Student: A glycine in one of the target's loops lies in the middle of this site, surrounded by antibody side chains. The target is a HEAT repeat domain-containing protein from Chloroflexota: MMTDNVNKLEYLLKQLNHVITSMRYSAARALGEYGDPAAIEPLLQTLKNDPVPAVRDAARIALLELGVDPTFAD

The starting antibody Fv, numbered sequentially along each chain, is: VH: QVQLQQSGPGLVKPSQTLSLTCAISGDSVSNIYHSWNWIRQSPSRGLEWLGRIYYKSSWYNDYALSVKSRITINPDTSKNQFSLQLNSVTPEDTAVYYCARGSSGKSTFFNIWGQGTLVTVSS VL: DIQMTQSPSSLSASVGDRVTITCRASQTVGDNLAWYQQKPGKAPKLLIYAADKLKSGVPSRFSGSGSGTDFTLTISSLQPEDFATYYCQQSASSITFGQGTKVEIK

Tutor: That glycine is Gly67. I label the antibody's residues heavy-chain or light-chain, and all others are the target's. Every structure and binding effect here comes from computation rather than measurement.

Student: Would aspartate in place of heavy-chain Ser103 be a gain or a loss for binding?

Tutor: A large predicted loss. The CDR-H3 serine rests against Gly67, while this candidate has no reliable placement. Repulsion from nearby Asp69 is a plausible cause.

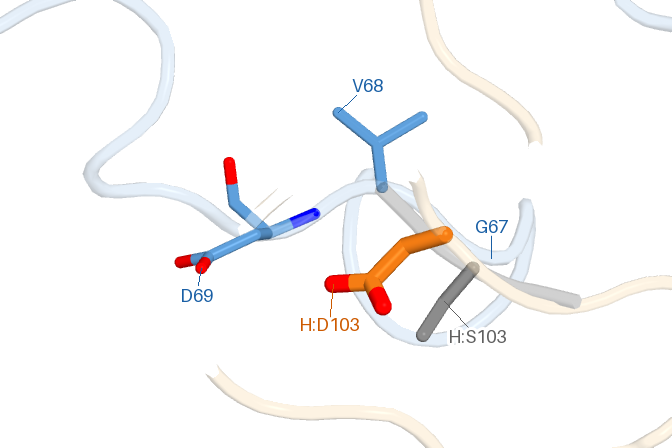
Aspartate replaces heavy-chain Ser103 near Gly67 and Asp69, with the old side chain gray, the new orange and target residues blue. Dashes in these pictures mark polar contacts in a single prediction; the text goes by what most predictions agree on, which may be fewer bonds.

Student: Is phenylalanine in place of heavy-chain His34 bad news?

Tutor: Yes, predicted binding falls. The CDR-H1 histidine touches Pro37 and Gly67 and hydrogen-bonds to the Leu66 backbone. Phenylalanine reaches Ile40 and Val68 but cannot make that bond, which probably matters more.

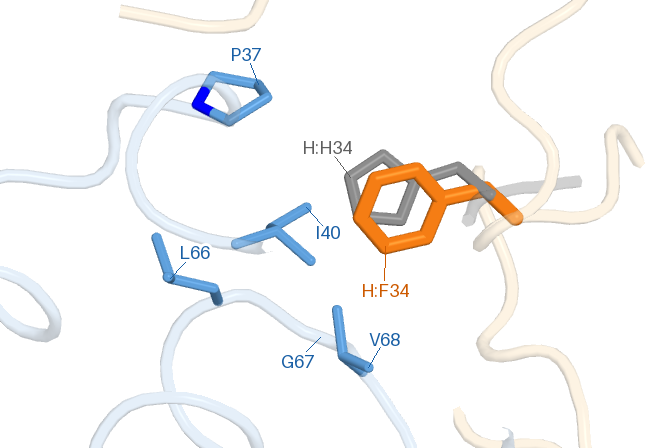
Phenylalanine replaces heavy-chain His34 near Ile40, Leu66 and Gly67.

Student: Does phenylalanine in place of heavy-chain Ser103 improve binding?

Tutor: No, it is predicted to bind worse. The ring still meets Gly67, but heavy-chain Ser104 and Ser107 lose backbone hydrogen bonds with Asp69, suggesting that bulk displaces the loop.

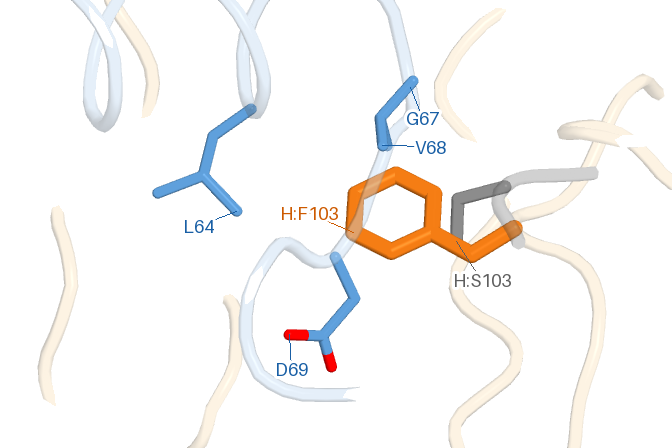
Phenylalanine replaces heavy-chain Ser103 near Gly67 and Asp69.

Student: Would aspartate in place of heavy-chain Lys106 help or hurt?

Tutor: It hurts predicted binding. This CDR-H3 position keeps a backbone bond to Asp69 but loses Thr71, and heavy-chain Ser107 loses its side-chain bond to Asp69. An acid probably sits poorly beside another.

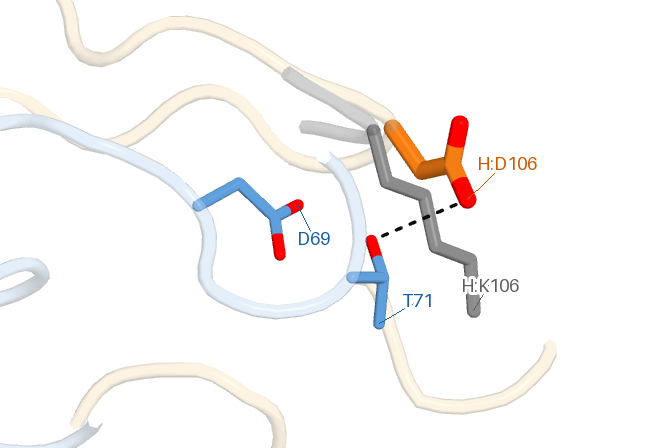
Aspartate replaces heavy-chain Lys106 near Asp69 and Thr71.

Student: Is histidine in place of heavy-chain Arg101 a setback?

Tutor: Yes, the candidate is expected to bind worse. Arginine, at the base of CDR-H3, hydrogen-bonds to the Leu66 backbone. Histidine only grazes Leu66, apparently too short to take over.

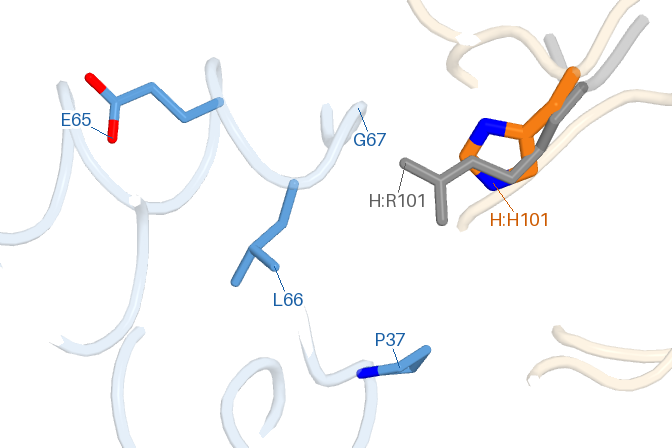
Histidine replaces heavy-chain Arg101 near Leu66 and Gly67.

Student: Does leucine in place of heavy-chain Asn111 strengthen binding?

Tutor: No, predicted binding stays about the same. This CDR-H3 position trades a hydrogen bond to the Glu65 backbone for nonpolar contact with that residue, which may compensate. The swap is not kept.

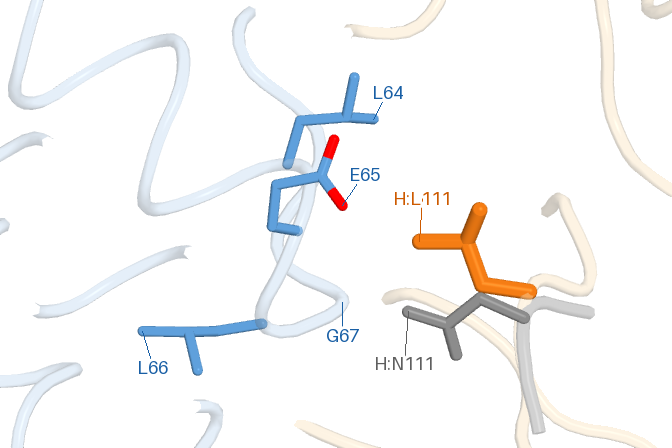
Leucine replaces heavy-chain Asn111 near Glu65.

Student: Would glycine in place of heavy-chain Tyr33 be a gain or a loss?

Tutor: A large predicted loss. The CDR-H1 tyrosine lies across Ile40, Glu41, Leu44 and Val68 and hydrogen-bonds to Glu41. Glycine leaves no trustworthy docked arrangement, so the ring is likely an anchor.

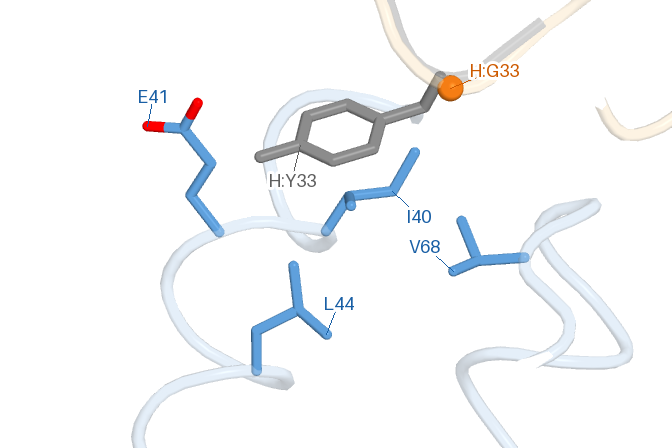
Glycine replaces heavy-chain Tyr33 near Ile40, Glu41, Leu44 and Val68, with the variant overlaid on the earlier pose.

Student: Is alanine in place of heavy-chain Gly105 bad news?

Tutor: Yes, modelled binding weakens. Glycine brushes Asp69, alanine makes no lasting contact, and heavy-chain Ser104 loses its backbone bonds with Gly67 and Asp69. CDR-H3 may need glycine's flexibility here.

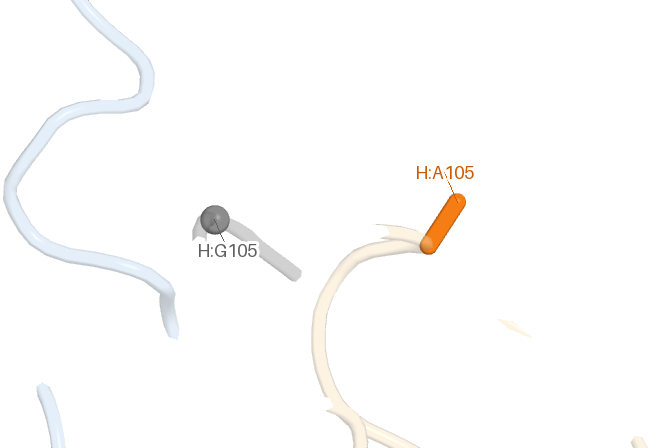
Alanine replaces heavy-chain Gly105, with the old binder overlaid on the new pose and no target residue close enough to draw.

Student: Does alanine in place of heavy-chain Arg101 make it bind better?

Tutor: No, far worse in the prediction, with no dependable binding position. Alanine cannot reach the Leu66 backbone. Together with the histidine result, this suggests a need for a long hydrogen-bond donor.

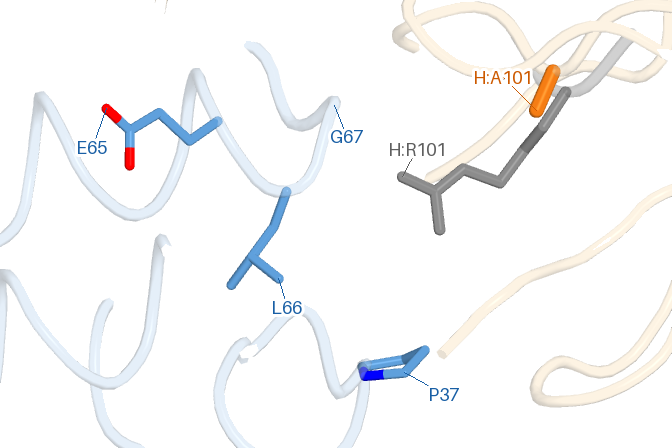
Alanine replaces heavy-chain Arg101 near Leu66 and Gly67.

Student: Would proline in place of heavy-chain Gly26 gain or lose binding?

Tutor: A predicted loss. The CDR-H1 glycine only skims Pro37, and proline has no steady contact. So small a difference explains little, though proline may strain the loop.

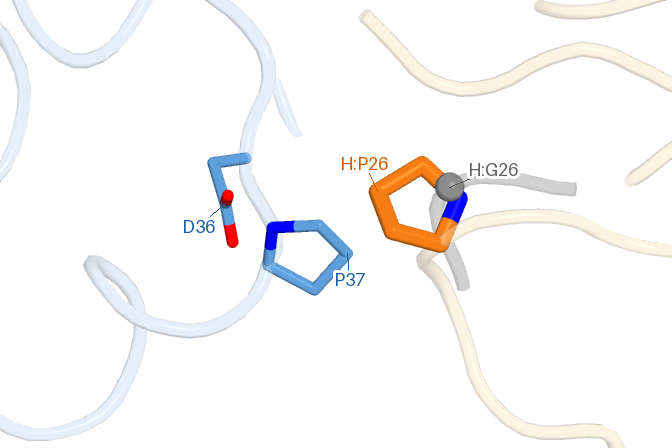
Proline replaces heavy-chain Gly26 near Asp36 and Pro37.

Student: Is glycine in place of heavy-chain Ser103 harmful?

Tutor: No, predicted binding hardly changes, so serine stays. Glycine merely brushes Gly67 and Asp69, while heavy-chain Tyr33 and Lys56 pick up Phe72. Given aspartate and phenylalanine, being small and uncharged seems to be what counts.

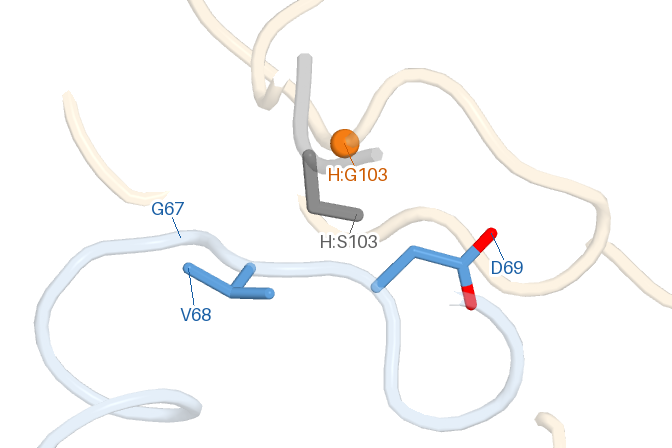
Glycine replaces heavy-chain Ser103 near Gly67 and Asp69.

Student: Does aspartate in place of light-chain Ser56 raise binding?

Tutor: No, predicted binding drops sharply. The CDR-L2 serine touches Glu65 and bonds to it through its own backbone. With aspartate, no convincing complex emerges, perhaps because Glu65 and Glu33 repel it.

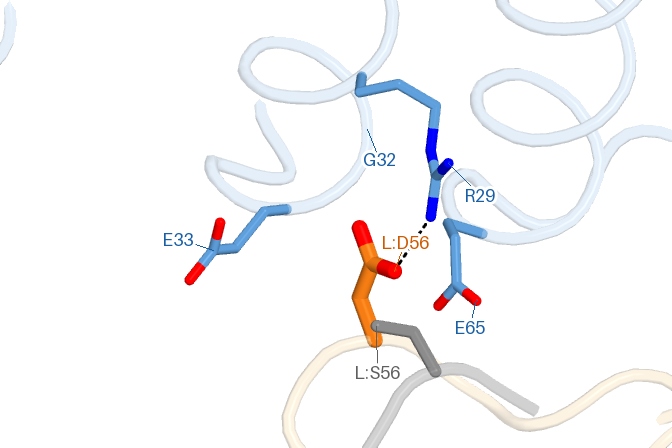
Aspartate replaces light-chain Ser56 near Glu33 and Glu65.

Student: Would asparagine in place of heavy-chain Ser107 be a gain or a loss?

Tutor: Neither, by prediction, and it is not kept. The CDR-H3 serine bonds to Asp69 through backbone and side chain, whereas asparagine hardly reaches it. New contacts from heavy-chain Ile32, Tyr33 and Lys56 to Phe72 may offset that.

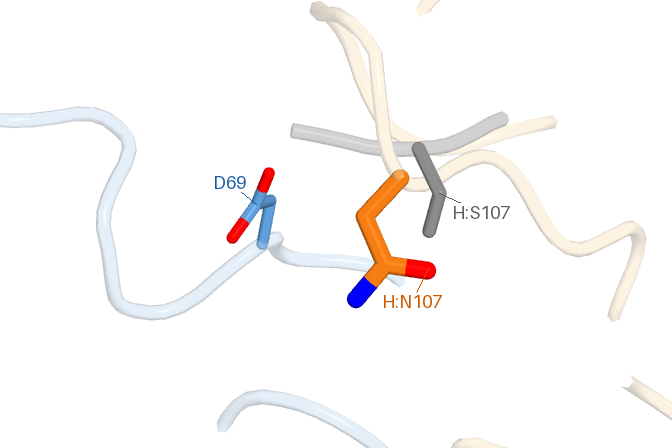
Asparagine replaces heavy-chain Ser107 near Asp69.

Student: Is proline in place of heavy-chain Ser104 bad news?

Tutor: No, good news: predicted binding improves, making this the best design so far. Serine's backbone bonds with Gly67 and Asp69 give way to proline lying against Phe72. Heavy-chain Lys56 touches Phe72 and bonds to its backbone, heavy-chain Tyr33 reaches Ala73, and heavy-chain Ser107 loses its side-chain bond to Asp69. Weaker candidates also reach Phe72, so proline's own fit or its stiffening of CDR-H3 may be the difference.

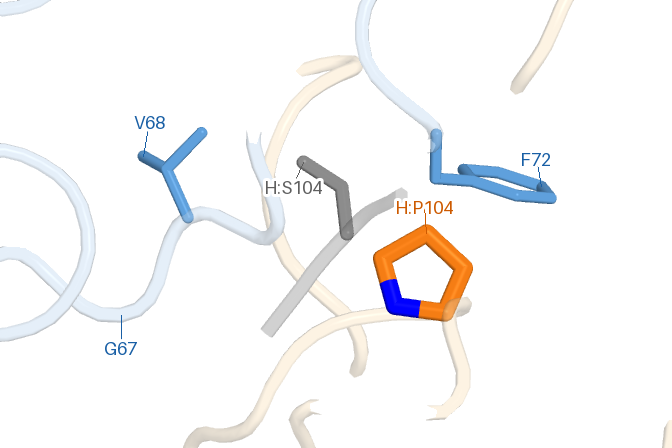
Proline replaces heavy-chain Ser104 near Gly67, Val68 and Phe72.

Student: On that design, does alanine in place of heavy-chain Ser107 improve binding?

Tutor: Yes, predicted binding goes up, and the swap is carried forward. Both residues touch Asp69 and bond to it through their backbone, so contacts don't explain the gain. Possibly it helps to shed a hydroxyl that no longer bonds to the target.

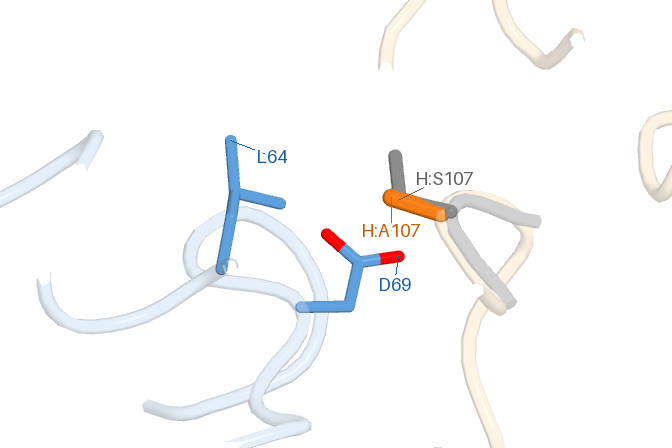
Alanine replaces heavy-chain Ser107 near Leu64 and Asp69.

Student: With both kept, would leucine in place of light-chain Tyr49 be a gain or a loss?

Tutor: A predicted gain, giving a new best design so far. This framework position loses its hydrogen bond to Glu65 but still touches Leu64 and Glu65, and heavy-chain Ser103 now meets Asp69. A smaller hydrophobic side chain may fit more snugly.

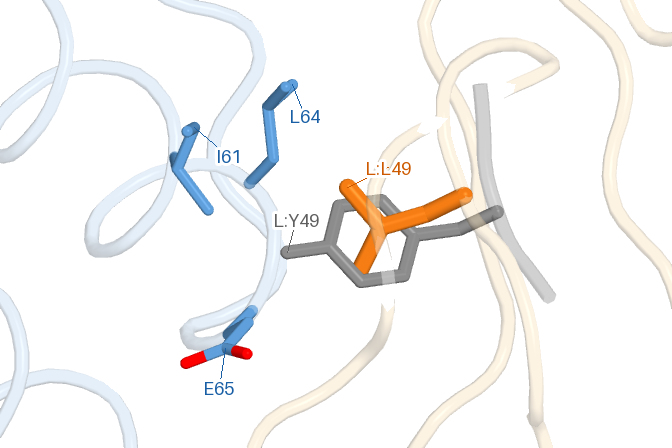
Leucine replaces light-chain Tyr49 near Leu64 and Glu65.

Student: Is alanine in place of heavy-chain Gly26 bad news for that design?

Tutor: No, neither good nor bad in the prediction, so glycine remains. Both only skim Pro37. This edge position seems to tolerate a methyl group better than proline's constraint.

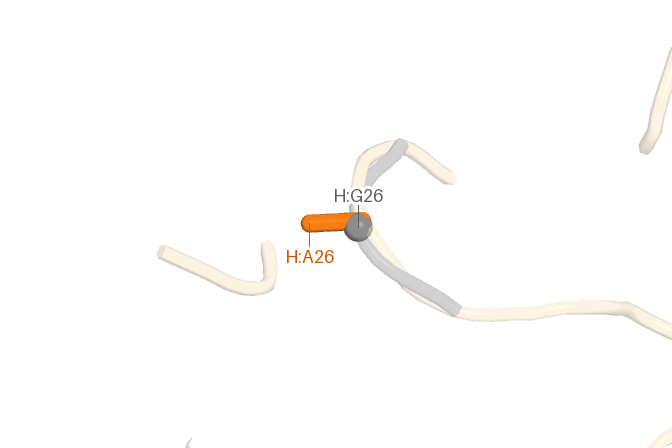
Alanine replaces heavy-chain Gly26, with no target residue close enough to draw.

Student: Which design is best overall?

Tutor: The one with heavy-chain Pro104 and Ala107 and light-chain Leu49. It is predicted to bind far better than the start, with a confidently modelled interface: VH: QVQLQQSGPGLVKPSQTLSLTCAISGDSVSNIYHSWNWIRQSPSRGLEWLGRIYYKSSWYNDYALSVKSRITINPDTSKNQFSLQLNSVTPEDTAVYYCARGSPGKATFFNIWGQGTLVTVSS VL: DIQMTQSPSSLSASVGDRVTITCRASQTVGDNLAWYQQKPGKAPKLLILAADKLKSGVPSRFSGSGSGTDFTLTISSLQPEDFATYYCQQSASSITFGQGTKVEIK

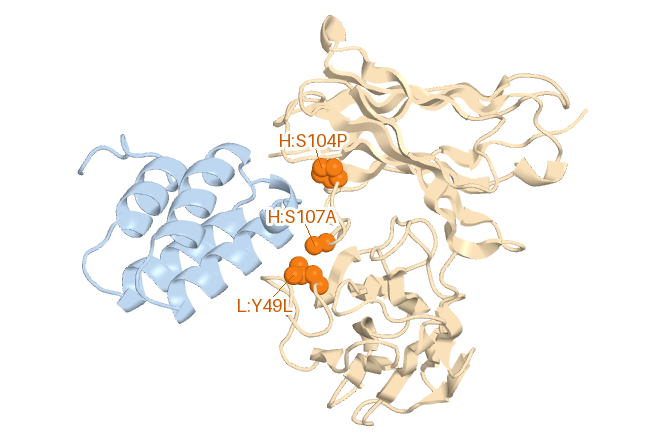
The final complex has the target in pale blue, the binder in pale orange and the changed side chains as orange spheres.

Student: What does this target want from a binder?

Tutor: The predictions favor heavy-chain Tyr33 covering Ile40, Leu44 and Val68 while bonding to Glu41, and heavy-chain His34 and Arg101 donating hydrogen bonds to the Leu66 backbone. In CDR-H3, they favor a small, uncharged residue at heavy-chain 103, proline at 104 against Phe72, glycine at 105 and alanine at 107, with the loop's backbone bonding to Asp69. By Leu64 and Glu65, they favor light-chain Leu49 and Ser56.

They disfavor aspartate near the target's acids, at heavy-chain 103 and 106 or light-chain 56. They also disfavor bulk at heavy-chain 103, proline at heavy-chain 26, and stripping back heavy-chain Tyr33 or Arg101.